Design review of an antibody Fv against a Sphingomonas endonuclease domain-containing protein

The target is an endonuclease domain-containing protein from Sphingomonas, possibly a single domain of it. The site is mostly helical, formed by a stretch near each end of the sequence and a few adjoining loop residues.

Target sequence: MSLPERLLWQALRSRPGGLKFRRQHPIGHYVLDFHCPSAKLAIEVDGESHRMGDRSSRDESRDRWLAEQGLRVSRIGAADVFSDLEAVVTQVINFAKI

Starting Fv: VH: EVQLQQSGAELVKPGASVKLSCTASGFSITDYFMHWVKQRPEQGLEWIGRIFAAFGLTKYDPKFQGKATITADTSSNTAYLQLSSLTSEDTAVYYCARSLVDFYWGQGTTLTVSS VL: DIVLTQSQKFMSTSVGDRVSVTCKASQNIGNVLAWYQQKPGQSPKALIYSASIRQSGVPDRFTGSGSGTDFTLTISNVQSEDLAEYFCQQTKGSPLTFGGGTKLEIK

Modelled complex:
């Protein structure tokens, strides 16, 4: 796991708000960075630019497939994790509770 | 049972420094954000900053940059607030709190800065 | 900084009444708003998080509502033990900020 993923996991592993998160969760042909089953929520930490060719079309295909499985996708930039981890964690928990 | 036990009241002179402590029980401070908040009767609650102790990551309100230093000792499950160059404006009750969803507060420490 | 304004600094009510404490944010904070109760001589205690979710052990006469910029804590069937100051707090952005507080007196 990358550094921003390790930071986020440290906060999520304690079941904040009663929510259970899983890390590195395989589903179909994909591995989710994090998953909250009760909220049907996938969390993806983006650490790199998507300016390489068809990379955004791959993300769109994955997001569509995940949505067909009933999963909401929350994408988090690695820079946001580094600049304000607490805000990121708060947003994840609040989004899961919707 | 979750508990945050803060150090006792302090009476200090202007220009000095003080270090306040907050010891957690019932949970590990490495799993939470630990915050410090200043309360004065007419000014309400002011967030000073926080530490994510597992990684030693701090963040401060810019108003407290240079005034406050937040540290943690994970082996004693204790967070600290150091205040420097004390003035009468630093007279307040100081709370520690933990968060992920909402704050759980300690009992507060009264600091009096007086000549 | 995100400013939280509680326009009523003091409110007076009677046992059995219904009161509403308001909190207005200077920008959209979604539902990232908490409410705290501070009784005289005590530290703050969490009542509501995520704008509307009651913390464990909080009586159901306390309800939170609102989103975006306008938020309300409603206390139904006010009891004498509700004598306290009530603060809103946002954690959407850094620095974290609190409302100025609303002191509720029971007559």
């Amino acid at each position: 796991m990358s550094l921003p993923e390790r930071l986020l996991w440290q906060a999520l592993r304690s079941r904040p708000g009663g929510l259970k998160f899983r890390r590195q969760h395989p589903i179909g042909h994909y591995v989710l960075d994090f998953h909250c089953p009760s909220a049907k929520l996938a969390i993806e930490v983006d650490g790199e630019s998507h300016r390489m060719g068809d990379r955004s079309s791959r993300d769109e295909s994955r997001d569509r497939w995940l949505a067909e499985q009933g999963l909401r996708v929350s994408r988090i930039g690695a820079a946001d994790v580094f600049s304000d981890l607490e805000a990121v964690v708060t947003q994840v928990i609040n989004f899961a509770k919707i | 049972e979750v508990q945050l036990q803060q150090s006792g009241a302090e009476l200090v002179k202007p220009g000095a420094s003080v270090k306040l402590s907050c010891t957690a029980s019932g949970f590990s401070i490495t799993d939470y954000f630990m915050h410090w908040v200043k309360q004065r009767p007419e000014q309400g609650l002011e967030w000073i900053g926080r530490i994510f102790a597992a990684f030693g990551l701090t963040k401060y309100d810019p108003k407290f940059q240079g005034k406050a230093t937040i540290t943690a000792d994970t082996s004693s499950n204790t967070a600290y607030l150091q205040l420097s160059s004390l003035t009468s404006e630093d007279t307040a009750v100081y709370y520690c709190a933990r968060s992920l969803v909402d704050f759980y507060w300690g009992q507060g420490t009264t600091l009096t800065v007086s000549s | 900084d995100i400013v939280l304004t509680q326009s009523q600094k003091f409110m007076s009510t009677s046992v059995g009444d219904r009161v509403s404490v308001t909190c207005k944010a200077s920008q959209n904070i979604g539902n990232v708003l908490a409410w705290y109760q501070q009784k005289p001589g005590q530290s703050p205690k969490a009542l509501i998080y995520s704008a509307s979710i009651r913390q464990s052990g909080v009586p159901d006469r306390f309800t939170g509502s609102g989103s975006g910029t306008d938020f309300t804590l409603t206390i139904s069937n006010v009891q004498s033990e509700d004598l306290a100051e009530y603060f809103c707090q946002q954690t959407k952005g850094s620095p974290l900020t609190f409302g100025g507080g609303t002191k509720l007196e029971i007559k």

However plausible they look, all structures and binding effects here are computed, not measured. Numbering is sequential along each chain, with no antibody scheme applied.

In the starting model, the heavy chain covers target Leu3, Arg6, Leu7, Gln10, Ala11 and Pro16, along with Ser83 to Glu86 and Ile93. The light chain meets target Thr90, Asn94 and Lys97. Each candidate is made from the best design so far, called the parent, and compared with it.

Heavy-chain F33W is predicted to lower affinity sharply. In the parent, this CDR-H1 phenylalanine rests against target Leu85 and Glu86. The candidate cannot be placed reliably on the target, so its contacts are unknown, but the larger indole may not fit a space that suits a phenyl ring. Phenylalanine stays.

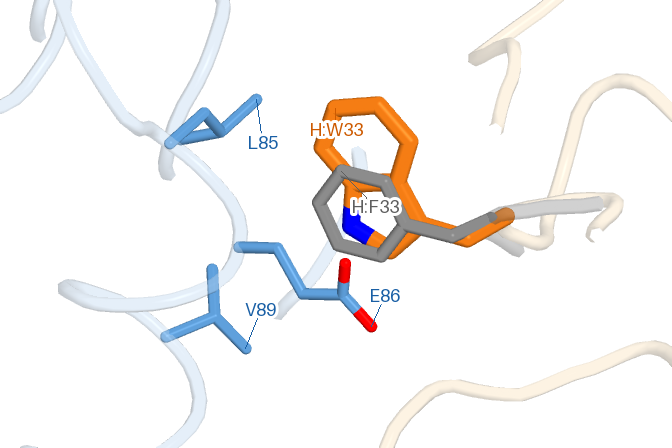
Heavy-chain F33W laid onto the parent's pose, with the old side chain in gray, the new one in orange, and target Leu85, Glu86 and Val89 in blue. These views use one predicted model apiece and draw its polar contacts as dashes; the text goes by what most predictions agree on, which may be fewer bonds.

If light-chain S94F goes ahead, the parent is expected to be the better binder by far. The CDR-L3 serine only grazes target Asp84, and the phenylalanine version yields no trustworthy complex. A bulky nonpolar ring probably has too little room beside this acidic loop residue, and the edit is dropped.

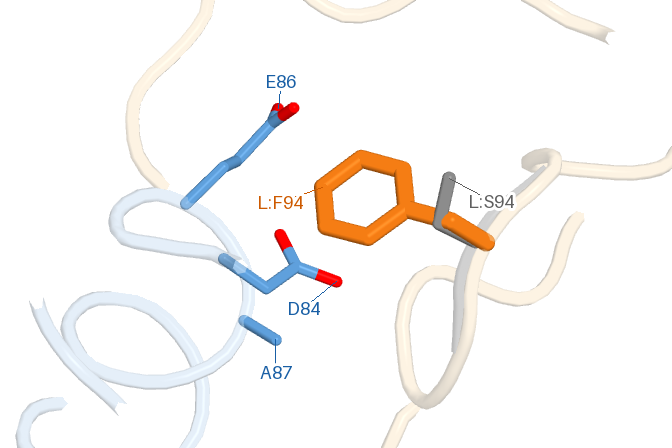
Light-chain S94F laid onto the parent's pose, near target Asp84, Glu86 and Ala87.

All told, the heavy-chain K59T candidate is predicted to bind much as the parent does. The CDR-H2 lysine forms a hydrogen bond to the backbone of target Ser83 and a salt bridge with Asp84, whereas threonine makes no lasting contact. These interactions seem to add little overall, perhaps because water serves the same groups nearly as well. With nothing gained, lysine stays.

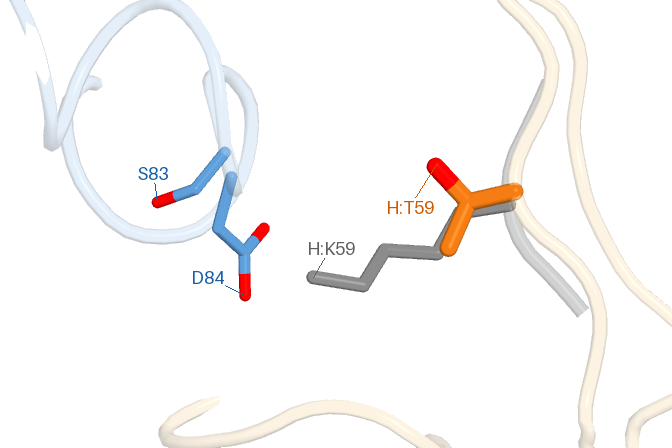
Heavy-chain K59T beside target Ser83 and Asp84.

The binder is next altered by heavy-chain L100G, and its modelled grip loosens greatly. The CDR-H3 leucine lies against target Ala11 and Pro16, and no dependable binding geometry emerges without it. Glycine removes the hydrophobic side chain and also makes the loop more flexible, either of which could explain the loss. The parent is kept.

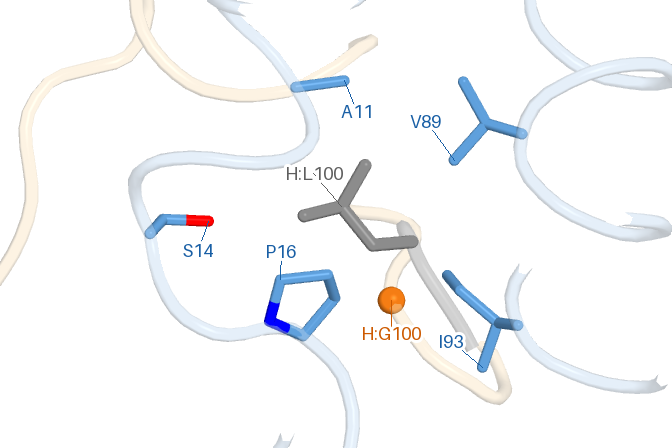
Heavy-chain L100G laid onto the parent's pose, among target Ala11, Ser14, Pro16, Val89 and Ile93.

Benchmarked against the parent, heavy-chain F52L + L57E with light-chain V32I + I53F ranks far lower for predicted binding. In the parent, heavy-chain Phe52 sits against target Gln10, Ala11 and Leu85, and heavy-chain Leu57 against target Leu7. Light-chain Val32 and Ile53 meet target Thr90 and Lys97, respectively. The candidate's placement is too uncertain to read. Losing an aromatic ring and setting a charge beside a leucine could both spoil the nonpolar packing of CDR-H2, but no single edit can be blamed. None is carried forward.

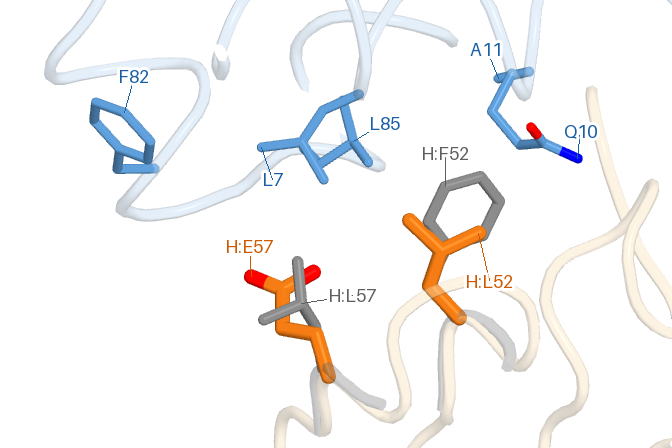
Heavy-chain F52L + L57E laid onto the parent's pose, with target Leu7, Gln10, Ala11, Phe82 and Leu85.

Heavy-chain F33I + F55W with light-chain Y49S + T91Q is computed to be strongly affinity-lowering. In the parent, heavy-chain Phe33 covers target Leu85 and Glu86, while heavy-chain Phe55 lies along the helix bearing target Leu3, Arg6, Leu7 and Gln10. Light-chain Tyr49, in the framework, just reaches target Lys97, and light-chain Thr91 brushes target Ala87 and Thr90. No reliable complex results. Reshaping both well-packed phenylalanines is a plausible cause, though the effects cannot be separated, and the whole set is dropped.

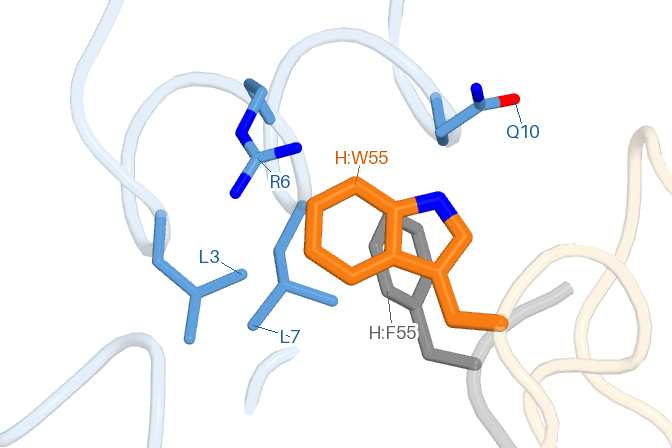
Heavy-chain F55W with target Leu3, Arg6, Leu7 and Gln10.

If heavy-chain F33H is made, the parent is predicted to remain much the stronger binder. Histidine replaces the ring that rests on target Leu85 and Glu86, and the model no longer settles on a clear arrangement. Since histidine is smaller than phenylalanine, excess bulk cannot be the only hazard here. The position seems to need both the shape and the nonpolar surface of phenylalanine, which is retained.

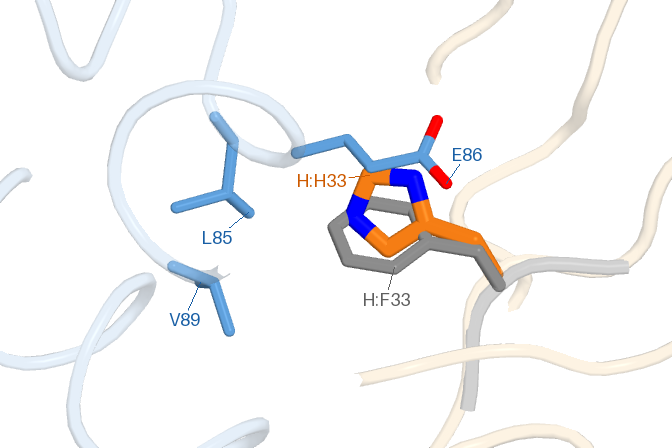
Heavy-chain F33H laid onto the parent's pose, with target Leu85, Glu86 and Val89.

Overall, the heavy-chain R50N candidate is predicted to bind the target more strongly. The CDR-H2 arginine presses against target Glu86 and forms a salt bridge with it, while asparagine offers the same glutamate a hydrogen bond. A salt bridge is not automatically the better interaction, and a short neutral amide may satisfy the carboxylate without the crowding or desolvation cost of a long charged side chain. This candidate becomes the parent.

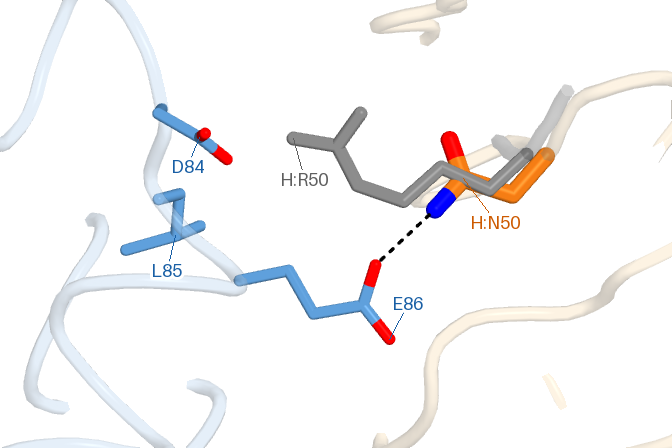
Heavy-chain R50N with target Asp84, Leu85 and Glu86.

Light-chain S50N is applied to the new parent, and the computed grip stays about as it was. The CDR-L2 serine hydrogen-bonds to target Asn94, which asparagine only skims. That bond appears to be dispensable, at least when the replacement is fairly small and neutral. The edit is not adopted.

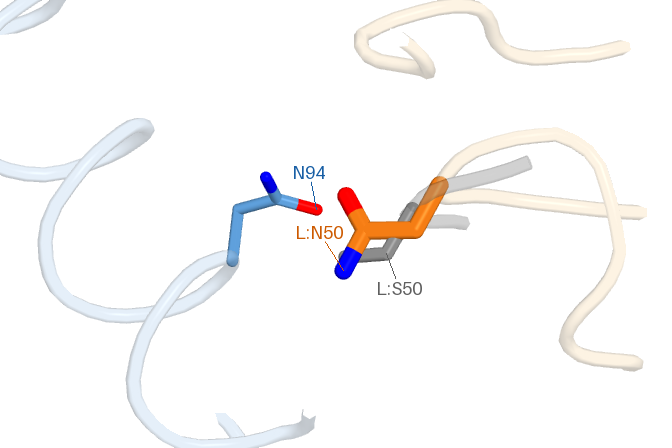
Light-chain S50N beside target Asn94.

Set against the parent, heavy-chain A54G ranks lower for predicted binding. The methyl group of this CDR-H2 alanine rests on target Gln10, and glycine leaves only a glancing contact. The loss of that small piece of packing, possibly with added backbone freedom, is the likely cost. Alanine stays.

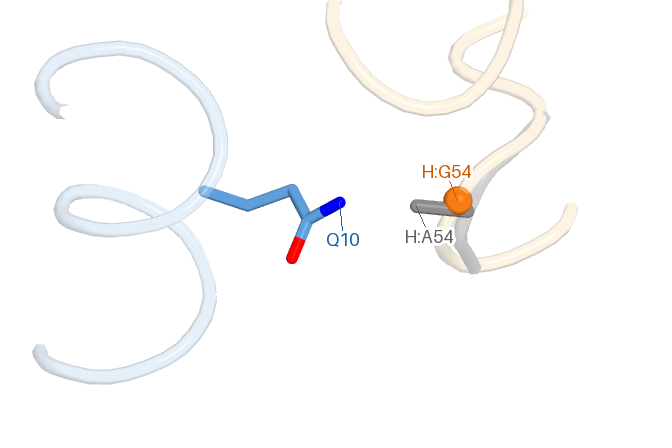
Heavy-chain A54G beside target Gln10.

Light-chain N31I is modelled as roughly affinity-preserving. The CDR-L1 asparagine both lies against target Asn94 and hydrogen-bonds to it, and isoleucine keeps the packing without the bond. Either the bond is worth little or the added nonpolar contact makes up for it. The parent is unchanged.

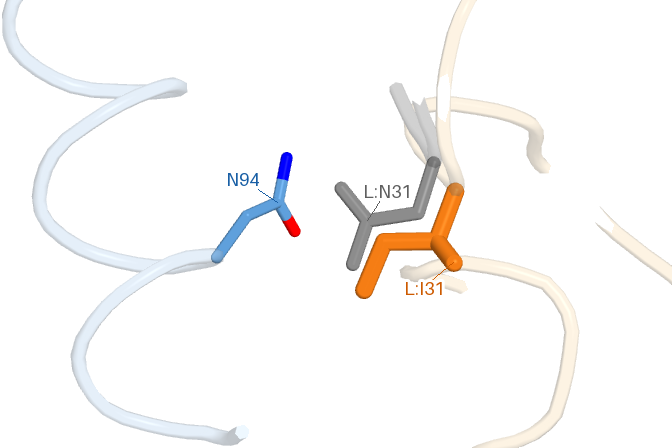
Light-chain N31I beside target Asn94.

Should light-chain S50R go ahead, the parent is expected to outperform the candidate by a wide margin. The serine that bonds to target Asn94 gives way to a long cationic side chain, and no credible docked arrangement is found. Because asparagine is tolerated here without that bond, its loss is an unlikely explanation. Crowding, or repulsion from nearby target Lys97, fits both results better. Serine is kept.

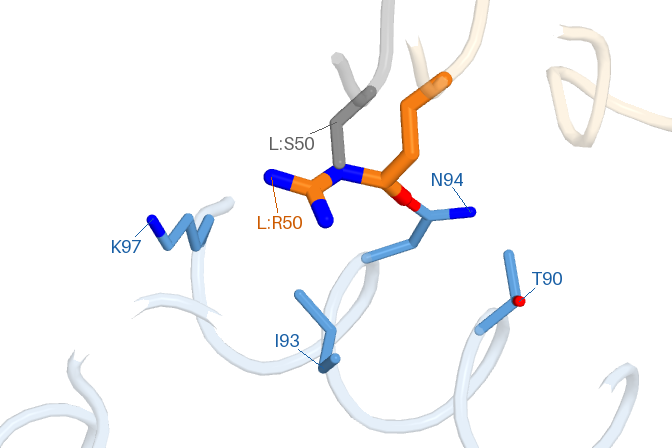
Light-chain S50R with target Thr90, Ile93, Asn94 and Lys97.

On balance, the heavy-chain H35K candidate is predicted to bind about as strongly as the parent. In the current parent, this CDR-H1 histidine hydrogen-bonds to target Glu86, and lysine makes a salt bridge instead. Elsewhere, light-chain Ser94 gains a hydrogen bond to target Asp84, while heavy-chain Leu100 loses its contact with target Ala11. These shifts may cancel, and again a positive charge at this glutamate brings no evident advantage. Histidine stays.

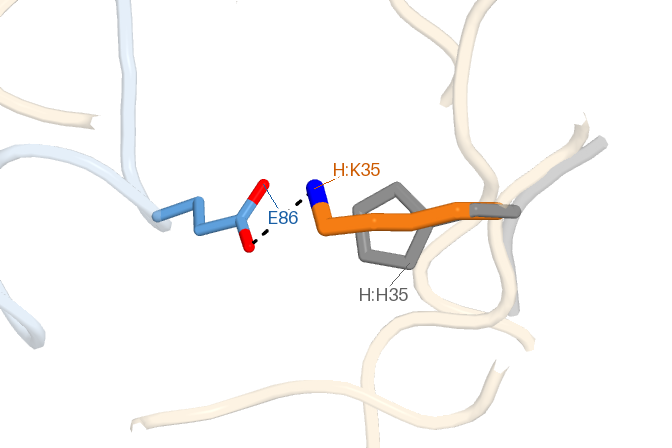
Heavy-chain H35K beside target Glu86.

The binder is altered by light-chain V32N, and its predicted grip tightens. In the current parent, the CDR-L1 valine makes only marginal contact with target Thr90 and Asn94, whereas asparagine hydrogen-bonds to that Asn94. Light-chain Asn31 moves its own bond from the side chain of target Asn94 to the backbone, and light-chain Ser94 gains backbone and side-chain bonds to target Asp84. An amide probably suits this polar part of the helix better than a loosely placed valine, though the other adjustments may contribute. This candidate, which also carries heavy-chain R50N, becomes the parent.

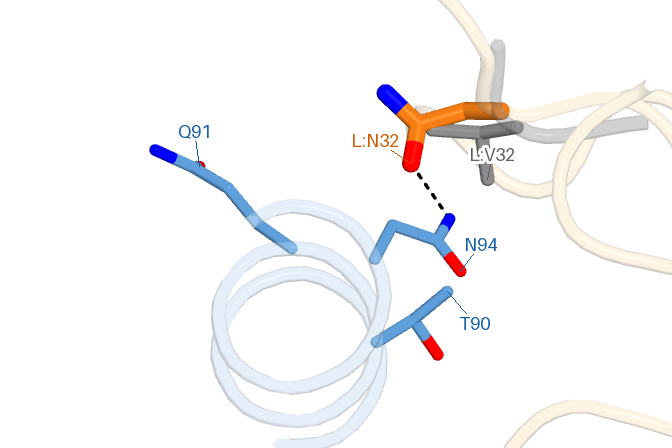
Light-chain V32N with target Thr90, Gln91 and Asn94.

Compared with this parent, heavy-chain F33Y ranks far lower for modelled binding. The phenylalanine now contacts target Val89 as well as Leu85 and Glu86, while the tyrosine version cannot be positioned with any certainty. Only a hydroxyl is added. Together with the tryptophan and histidine results, this suggests a snug, largely nonpolar space that accepts neither extra size nor polar atoms. The edit is dropped.

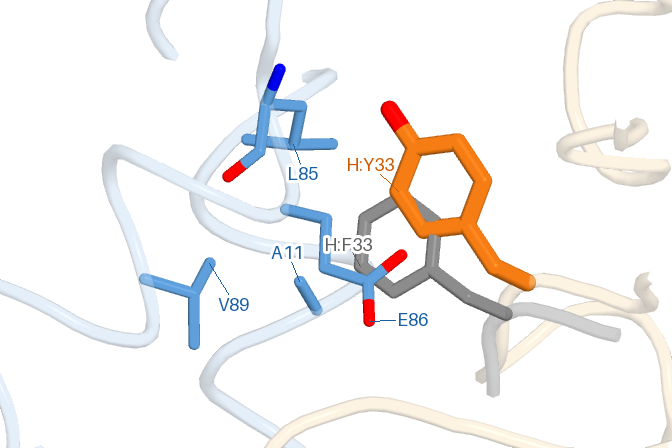
Heavy-chain F33Y with target Ala11, Leu85, Glu86 and Val89.

Heavy-chain D102E with light-chain I53W + T91Q + S94A is predicted to enhance affinity. In CDR-L2, light-chain Trp53 lies against target Lys97 as isoleucine does, and adds a hydrogen bond to its backbone. In CDR-H3, heavy-chain Asp102 has no persistent contact, and glutamate just reaches target Gly17. In CDR-L3, light-chain Thr91 brushes target Thr90 and Asn94, and glutamine brushes only Thr90. Light-chain Ala94 gives up the serine's side-chain bond to target Asp84 but keeps the one from its own backbone. The indole, offering both a broad face and a hydrogen-bond donor, is a plausible contributor, but no candidate tests it alone. All four edits are carried forward.

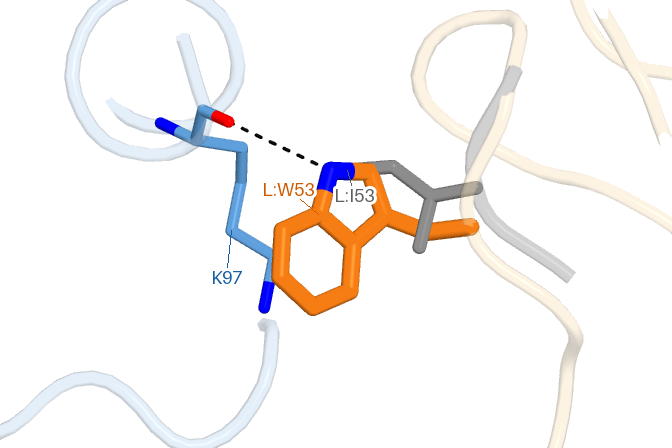
Light-chain I53W beside target Lys97.

This last candidate is the best design overall and is predicted to bind far better than the starting Fv. It carries heavy-chain R50N + D102E and light-chain V32N + I53W + T91Q + S94A.

Final Fv: VH: EVQLQQSGAELVKPGASVKLSCTASGFSITDYFMHWVKQRPEQGLEWIGNIFAAFGLTKYDPKFQGKATITADTSSNTAYLQLSSLTSEDTAVYYCARSLVEFYWGQGTTLTVSS VL: DIVLTQSQKFMSTSVGDRVSVTCKASQNIGNNLAWYQQKPGQSPKALIYSASWRQSGVPDRFTGSGSGTDFTLTISNVQSEDLAEYFCQQQKGAPLTFGGGTKLEIK

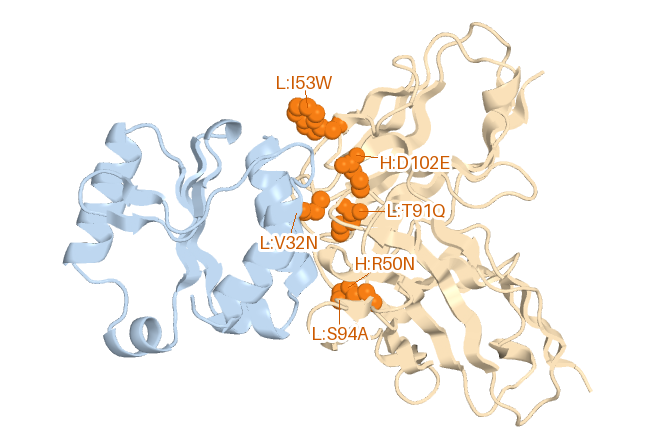
The whole final complex, with the target in pale blue, the binder in pale orange, and side chains that differ from the start as orange spheres.

The final interface is modelled with confidence. Target Glu86 accepts hydrogen bonds from heavy-chain His35, Asn50 and Ser99. Heavy-chain Thr30 and Asp31 bond to target Gln10, and the aspartate also pairs with target Arg13. Light-chain Asn31, Asn32 and Ser50 gather around target Asn94, while light-chain Tyr49 and Trp53 hold target Lys97.

For this target, the predictions favor a closely fitted nonpolar core on the heavy chain. The clearest needs are phenylalanine at heavy-chain 33 against target Leu85, Glu86 and Val89, leucine at heavy-chain 100 against target Ala11 and Pro16, and the alanine methyl at heavy-chain 54 against target Gln10. Heavy-chain Phe52, Phe55 and Leu57 also look worth keeping, although they are changed only in combinations. Around that core, the predictions favor neutral hydrogen-bonding groups, with asparagine at heavy-chain 50 for target Glu86 and at light-chain 32 for target Asn94. Tryptophan at light-chain 53 is supported only as part of its set. Heavy-chain 35 and 59 and light-chain 31 each tolerate the replacement tried, without predicted gain. The predictions argue against other rings at heavy-chain 33, glycine at heavy-chain 54 or 100, bulky side chains at light-chain 50 or 94, and assuming that a salt bridge to target Asp84 or Glu86 will help.